The target is a DUF695 domain-containing protein from Bacillaceae.

Target sequence: MPIKRLFQKKDQAALFWQWFKEVQQDYYQLSEENYEPLFNQLEKKLRKVHKDLAFEFSADLINGKREFIISADGVEELFPVVRELVDQAPSLNGFDIIAFRQPSEEGCHISIDGLTLTDEDVYFDYLYDPEAELVDLRFFIKGFDAENMAYDQAVFIMMDTVLGEYDAATKVGSIEMRKLHEKEGLYSISELRKQVIR

Starting minibinder sequence: MTDEQYMKKIYYALMDMNVVINLLEREGELPNPQQKWILEFNLRRRLEQLEEVGIESESLVGRQQRKVIRQLEELIEEVEERS

A model of the two together, with the target as the first chain:
């Protein structure tokens, strides 16, 4: 057989969905008794597609559907794997199968490692590079301390959560952090998607 | 996996932790039973993912790994104790 790798073309994505389709009702009806073994089994099956993929299920049904998100944890090199997997998903009435973590207002409140930042503490300006099709960002942070890594972590979490996984990885170029002195001429974090997503 | 890629795994673990911390701090109450189980599982999965990769302990990434692993362990214990 002269093909490069036959199992890649039969591909693990198709096998994953054949399995999930057979067991889907269990994941739709998550119960106290069964959620842990169900998630452990799904993780095992998902690792056959790629070991570094992540998944999320919504705790509640949304418009009668359980959200099933597949993520690369922001690792852009894995985005084709995620997209190919989700593109092959069958239409399942009980699920909304979604590639990548979606934008969320949860990014407007960060509380980690003893640092709390809100959308009143962080502002930004930007420069669009039309040749690269990327937006370079400068964040201005109340109380910024360049020696404290918690600020870097908080800004990354804020940015990725507000923009969503795909856009944060693919639309943002360089990132700089500065201490906030004056707000004049700066944008609030609530405008981040608007300025980055052109 | 490069150091840059691994740092993104660390950041995504912190994102999951931030959700839990916000629920505990702002809501003043534990998640409902189903949310608690899902959140706890997600934290345990992040802990396992971070521990799977051997990282040089004295590197910047290694120091962040150990710090975040400790924070995950503490948060998981707090969630478990809220029954």
């Amino acid at each position: 057989m002269p093909i490069k790798r036959l199992f890649q073309k039969k591909d693990q994505a198709a096998l994953f969905w054949q399995w999930f389709k057979e067991v889907q009702q269990d994941y739709y009806q998550l119960s106290e008794e069964n959620y842990e073994p169900l998630f452990n089994q799904l993780e095992k099956k998902l690792r056959k597609v790629h070991k570094d993929l992540a998944f999320e299920f919504s705790a509640d049904l949304i418009n009668g559907k359980r959200e099933f998100i597949i993520s690369a944890d922001g690792v852009e090199e894995l985005f084709p794997v995620v997209r190919e997997l989700v593109d092959q998903a069958p239409s399942l009435n009980g699920f909304d199968i979604i590639a990548f973590r979606q934008p969320s207002e949860e990014g407007c409140h960060i509380s980690i490692d003893g640092l709390t930042l809100t959308d009143e503490d962080v502002y930004f300006d930007y420069l669009y590079d039309p040749e690269a099709e990327l937006v370079d960002l400068r964040f201005f942070i109340k109380g910024f301390d360049a020696e404290n890594m918690a600020y870097d972590q908080a800004v990354f979490i804020m940015m990725d959560t507000v923009l969503g996984e795909y856009d944060a990885a693919t639309k943002v170029g360089s990132i700089e952090m500065r201490k906030l002195h004056e707000k004049e001429g700066l944008y609030s974090i609530s405008e981040l998607r608007k300025q980055v997503i052109r | 996996m490069t150091d840059e890629q691994y740092m993104k795994k660390i950041y995504y673990a912190l994102m999951d932790m931030n959700v839990v911390i916000n629920l505990l701090e702002r809501e003043g109450e534990l998640p409902n039973p189903q949310q608690k189980w899902i959140l706890e599982f997600n934290l345990r999965r992040r802990l396992e993912q971070l521990e799977e990769v051997g990282i040089e302990s004295e590197s910047l990434v290694g120091r962040q790994q150990r710090k975040v692993i400790r924070q995950l362990e503490e948060l998981i214990e707090e969630v478990e104790e809220r029954s």

All structures and binding effects here are computed predictions, and none is an experimental finding.

Trial 1 makes N18R+I21V+N22T+K67R in the binder. On helix 1, N18 and N22 hydrogen-bond to the target's H109–S111 strand and I21 rests on it; on helix 3, K67 pairs with target D113. Next to the starting design, the first reference, the variant is predicted to bind far worse. R67 keeps the salt bridge, but the strand hydrogen bonds disappear. R18, now against target I110 and I157, may be too bulky.

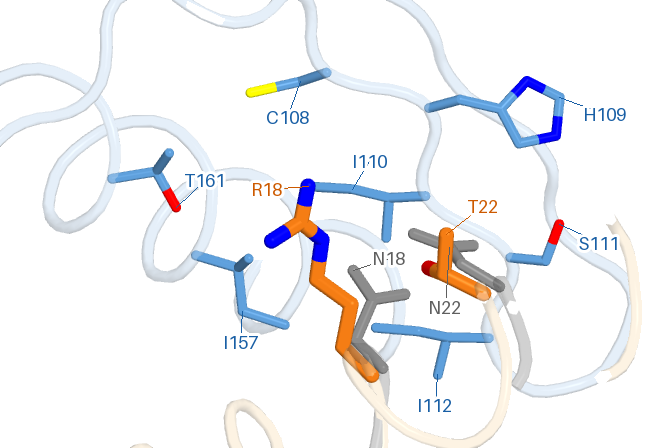
N18R and N22T near target H109, I110, S111 and I157, with old side chains gray, new ones orange and target residues blue. Here and below, any dashes link polar atoms that lie close in one sampled model; the text follows the consensus of the predictions, so the two can differ.

Trial 2 is K9Q+I21L+W37L. K9 on helix 1 binds target D52 and D73, I21 touches target S111, and W37 on helix 2 lies against target S31, E32 and Y35. The mutant should bind less avidly than the reference. Q9 loses its contacts and L21 only grazes S111. L37 keeps its neighbors but probably covers them less well than an indole.

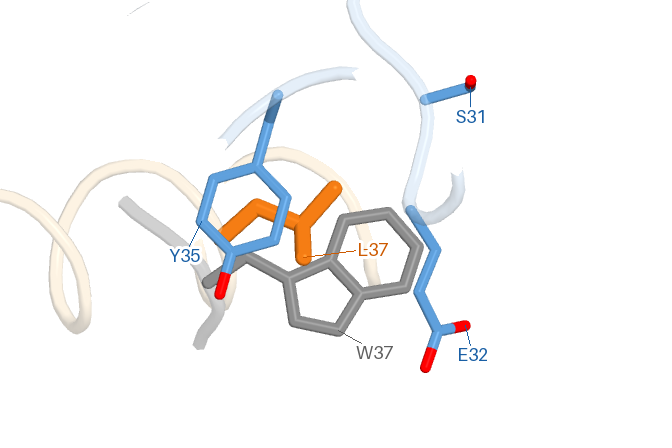
W37L beside target S31, E32 and Y35.

Trial 3 is Y11Q+V19I+E27D+N32D. Only Y11, on helix 1, has steady contacts, with target Q153 and F156. With these edits, the modelled binder appears to outbind the reference. Q11 still leans on F156 and adds hydrogen bonds to its backbone and to target D160, which may help, although no edit is isolated. All four carry forward.

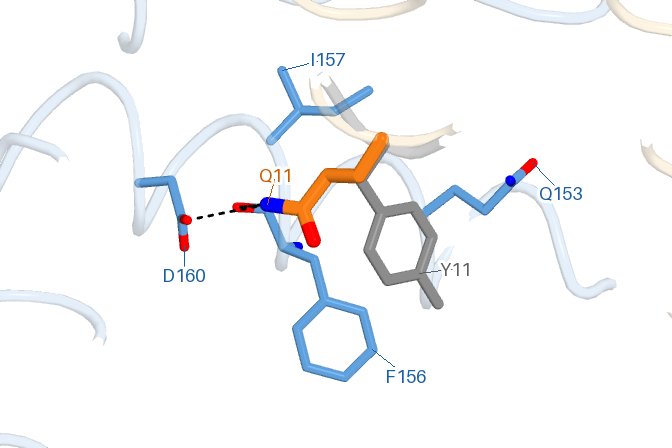
Y11Q beside target Q153, F156, I157 and D160.

Trial 4 is A13T+L47K+Q65L, one edit per helix, at positions with no steady target contact. The model expects improved binding, and this becomes the reference. The new side chains also stay clear of the target, but the pose shifts, and binder Q5 regains a hydrogen bond to target E77. The effect is presumably indirect.

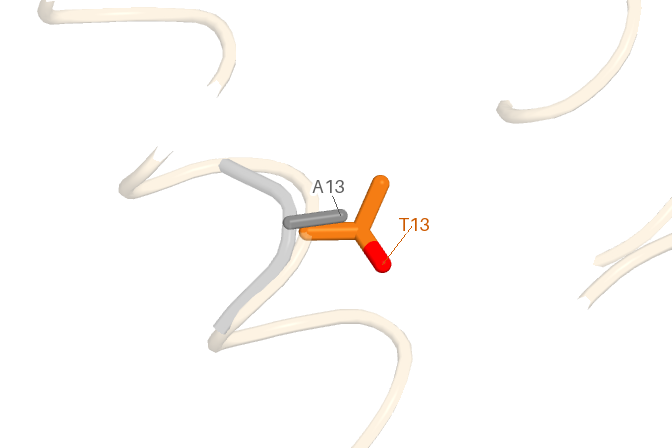
A13T, with no target residue close enough to draw.

Trial 5 is Y12R+M15L+F41N. On helix 1, Y12 lies among target D73, G74, R101, D160 and E165, and M15 touches target I157 and D160; F41 on helix 2 meets target E43. Predicted binding is about level with the reference, which stays. R12 forms a salt bridge with target E56, perhaps offsetting reduced packing and the nearby positive charge of R101.

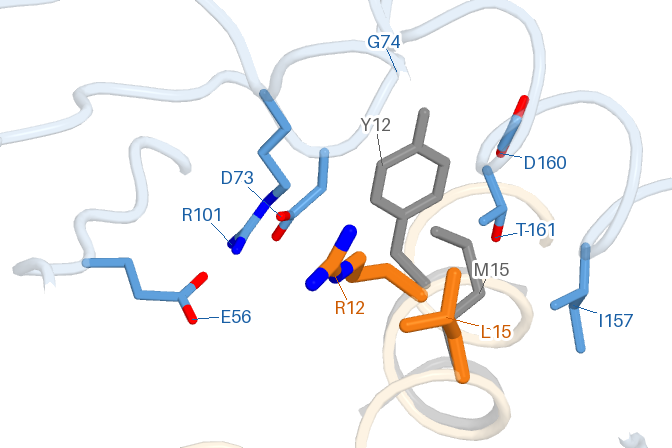
Y12R and M15L near target E56, D73, R101, I157 and D160.

Trial 6 is Q11Y+L30E+W37A+R45Q. Q11 bonds to target F156 and D160, and loop residue L30 is free. On helix 2, W37 now spans target E36, F39, N40, E43 and F55, while R45 binds target K51 and D52. The variant is predicted to bind worse than the reference. A37 reaches only F39, and the polar bonds at 11 and 45 vanish; any of these losses could contribute.

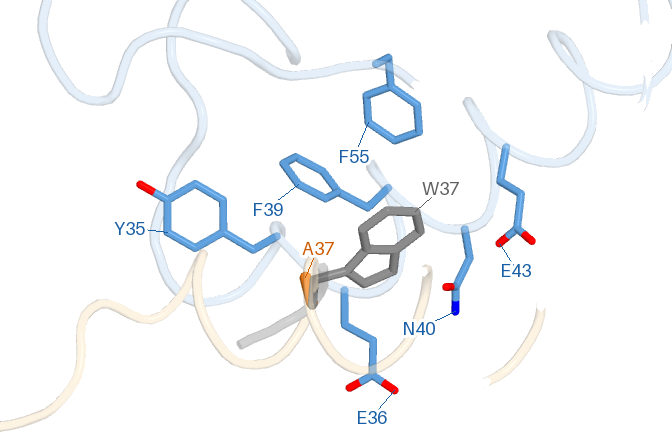
W37A among target E36, F39, N40, E43 and F55.

Trial 7 is R26E+Q34D+F41R. R26 on helix 1 touches target H109, and F41 target E43. Q34 on helix 2 fits against target Y35, F39, E56 and F57, hydrogen-bonding to the F57 backbone. The mutant should bind much less avidly. The pose moves, E26 disengages, and D34 retains only F39. A short carboxylate probably suits this aromatic and acidic patch poorly.

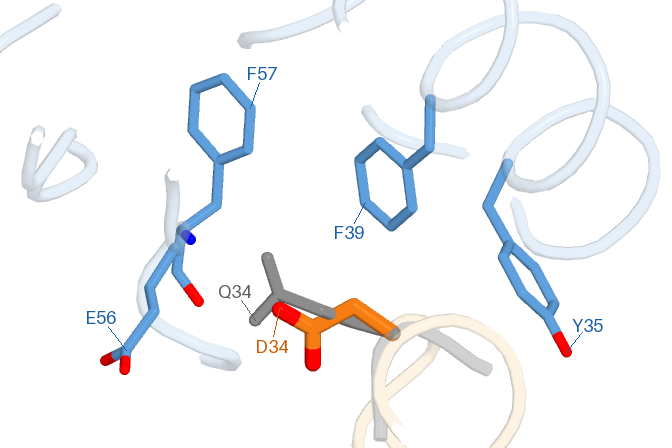
Q34D beside target Y35, F39, E56 and F57.

Trial 8 is Q34N+R44L+E52D+Q64K. Besides Q34 in its aromatic patch, it alters helix 2 salt bridges from R44 to target E43 and E52 to target K51, and Q64 on helix 3, which touches target M149 and Q153. The modelled binder falls far short of the reference. In a shifted pose, K64 pairs with target D113, but all three helix 2 replacements lose contact, possibly for lack of reach.

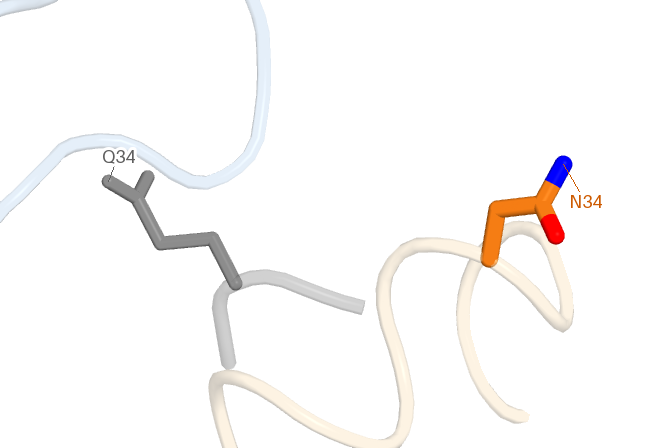
Q34N, with the old binder laid onto the new pose and no target residue close enough to draw.

Trial 9 is K9Q+N18G+R45K. K9 pairs with target D73, N18 bonds to the target's H109–S111 backbone, and R45 pairs with target D52. The model expects essentially unaltered binding, so the reference stays. Q9 bonds to the backbone of target D52 and A72, K45 keeps its salt bridge, and G18 touches nothing. The N18 bonds seem dispensable, so trial 1 more likely suffers from added bulk or its other edits.

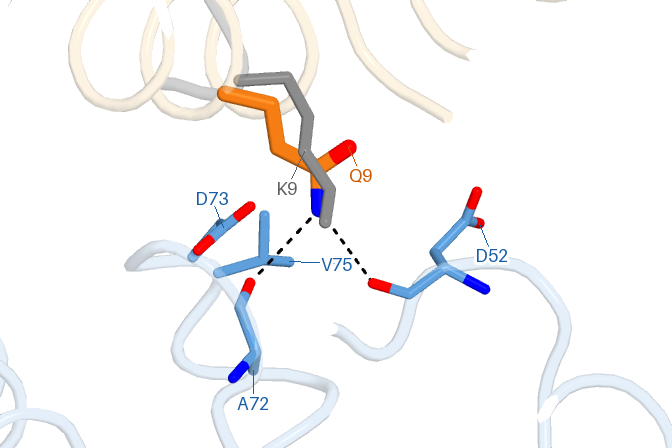
K9Q beside target D52, A72, D73 and V75.

Trial 10 is Q11Y+Q34L+F41H+R45Q. Q11, Q34 and R45 bond to target D160, F57 and D52 respectively, and F41 touches target E43. Computed binding is inferior to the reference. H41 gains a hydrogen bond to E43, but the other three lose theirs. L34 keeps much of the packing, suggesting that packing alone may not suffice there.

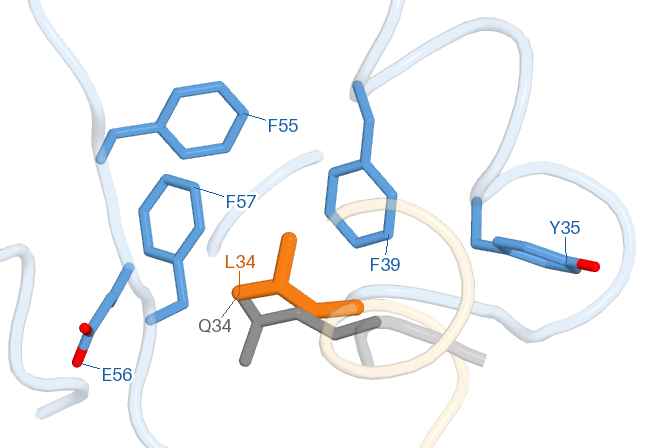
Q34L beside target Y35, F39, E56 and F57.

Trial 11 is Q11R+N22M+K67N, at residues that bond to target D160, H109 and D113 respectively. The variant is predicted to bind about as well as the reference, which stays. R11 forms a salt bridge with D160, M22 lies against H109, and N67 hydrogen-bonds to D113. Each keeps its partner through different chemistry, which may explain the tolerance.

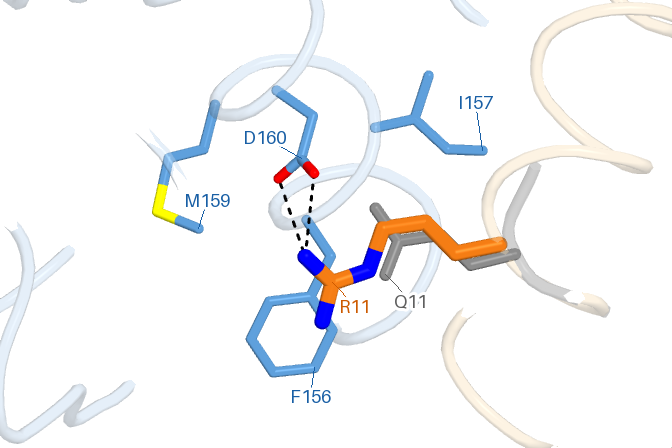
Q11R beside target F156, I157 and D160.

Trial 12 is K9E+Q11L+Y12F+R26K. K9 pairs with target D73, Q11 and Y12 hydrogen-bond to target D160, and R26 touches target H109. The mutant should bind much as the reference does, and is not kept. F12 and K26 preserve their packing, L11 meets target Q153, F156 and I157, and E9 sits near acidic D52. Packing seems able to stand in for these polar bonds.

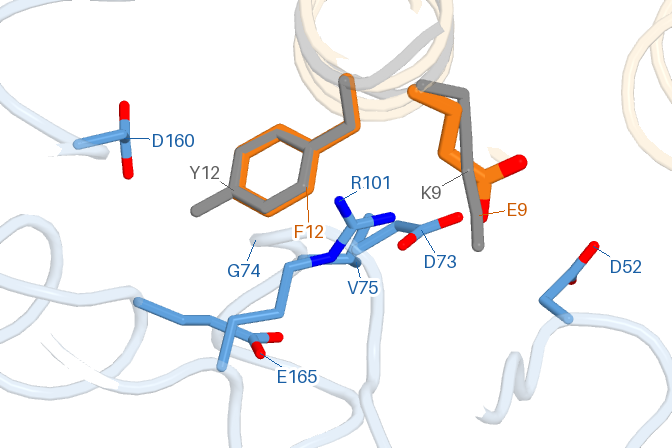
Y12F and K9E near target D52, D73, V75, R101 and D160.

Trial 13 is Q34I+W37A+E77A. Q34 and W37 flank target F39, while binder E77 on helix 3 has no steady contact. The modelled binder appears to underperform the reference. I34 moves toward target L30 and A59, losing the F57 bond, and A37 touches only F39. A weakened helix 2 anchor is the likely cause.

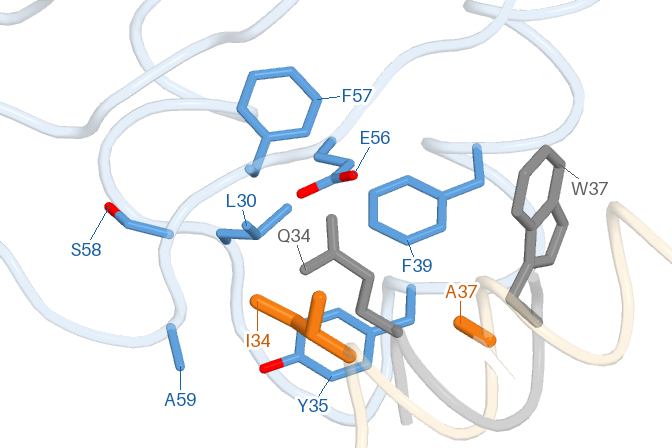
Q34I and W37A near target L30, Y35, F39, F57 and A59.

Trial 14 is Y12T+D16L+Q34L+Q64K. Y12 and its helix 1 neighbor D16 both contact target R101, Q34 bonds to target F57, and Q64 to target Q153. The model expects greatly diminished binding. It cannot place the binder reliably, so new contacts are unknown; disturbing all three helices together may be too much.

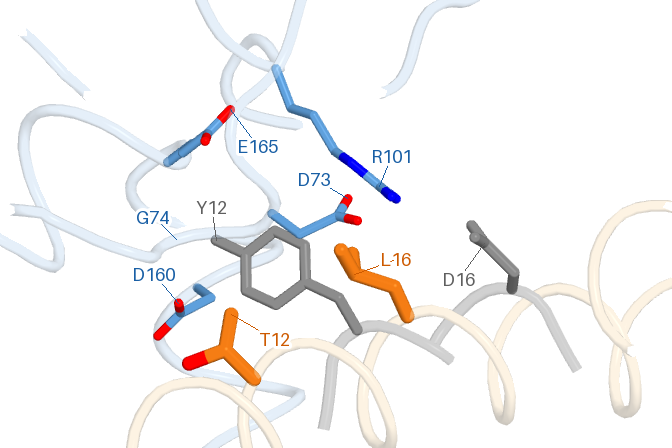
Y12T and D16L laid onto the earlier design's pose, near target D73, G74, R101, D160 and E165.

Trial 15 is R26L+E48Q+K67R+Q71R. R26 touches target H109, E48 on helix 2 pairs with target R47, and K67 and Q71 on helix 3 share target D113. Predicted binding is far inferior. No trustworthy pose emerges, so contacts cannot explain the result, though two arginines might crowd D113.

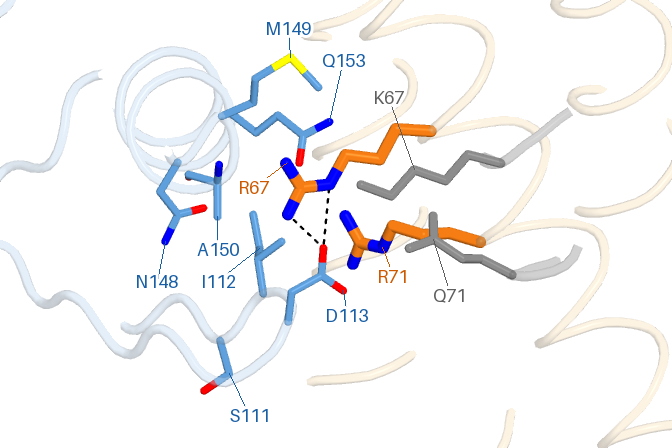
K67R and Q71R near target D113, M149 and Q153.

Trial 16 is T13A+D27E+W37A+K47L, changing three residues that do not touch the target along with W37, which covers the target's E36–E43 stretch. The variant is predicted to bind far worse. The pose shifts and A37 touches only target E32. Losing the indole probably matters, as may reversing three earlier edits.

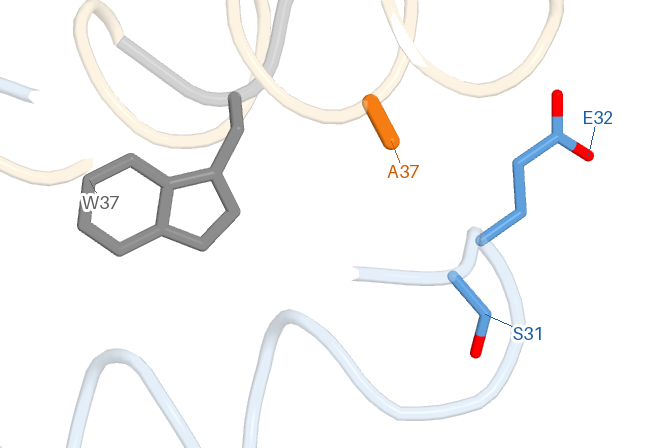
W37A near target S31 and E32, with the old binder laid onto the new pose.

Trial 17 is M1H+P33N+K67R. Terminal M1 touches target D52, P33 on helix 2 rests on target E32 and Y35, and K67 pairs with target D113. The mutant should bind much less avidly. In a shifted pose, H1 disengages, N33 bonds to the E32 backbone, and R67 leaves D113 for target M149. K67R again accompanies a large predicted loss, though it is never tested alone.

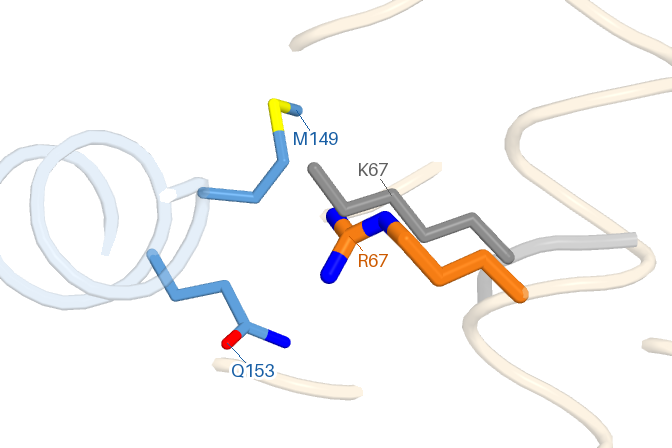
K67R near target M149 and Q153, with the old binder laid onto the new pose.

Trial 18 is K8N+Q34M+Q71R. K8 on helix 1 touches target G74 and V75 and pairs with D160, while Q34 bonds to target F57 and Q71 to target D113. The modelled binder lags far behind the reference. The pose shifts, N8 only brushes target F156, M34 keeps just target Y35 and F39, and R71 disengages. Losing a polar anchor on every helix probably explains the drop.

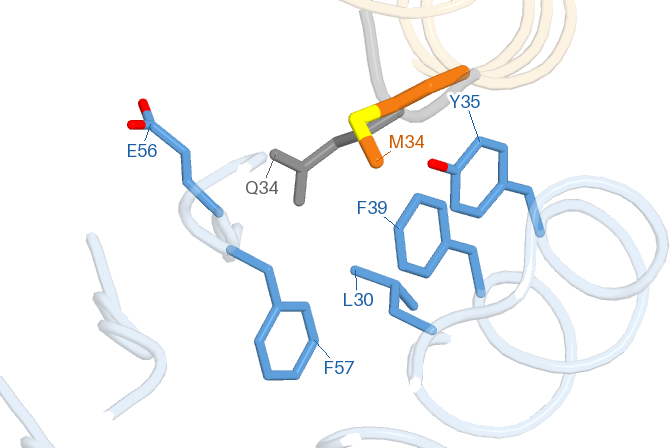
Q34M near target Y35, F39, E56 and F57.

The best design comes from trial 4 and carries Y11Q+A13T+V19I+E27D+N32D+L47K+Q65L. It has a confidently modelled interface and is predicted to bind far better than the start.

Final sequence: MTDEQYMKKIQYTLMDMNIVINLLERDGELPDPQQKWILEFNLRRRKEQLEEVGIESESLVGRQLRKVIRQLEELIEEVEERS

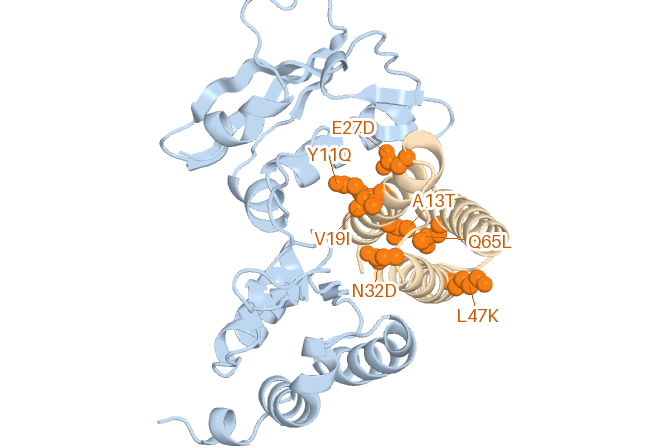
The final complex, with the target pale blue, the binder pale orange and side chains that differ from the start as orange spheres.

For this target, the predictions favor a helix 2 anchored around target F39 by Q34, whose amide reaches the F57 backbone, and the broad indole of W37. Every variant replacing either fares worse, although always alongside other edits. Salt bridges from binder positions 44, 45, 48 and 52 line the neighboring charged surface, and lysine can serve at 45.

On helix 1, they favor keeping K8 near target D160, a large side chain at 12 (tyrosine, phenylalanine or arginine), and arginine or lysine at 26 against target H109. Position 11 accepts glutamine, arginine or leucine, and positions 9, 18 and 22 tolerate losing their original bonds. On helix 3, they favor Q64 beside target Q153, with lysine or asparagine at 67 and glutamine at 71 facing target D113.

The combined edits argue against tyrosine at 11, glutamine at 45, lysine at 64 and arginine at 18, 67 or 71. T13, K47 and L65 are worth retaining too, since together they improve predicted binding without touching the target.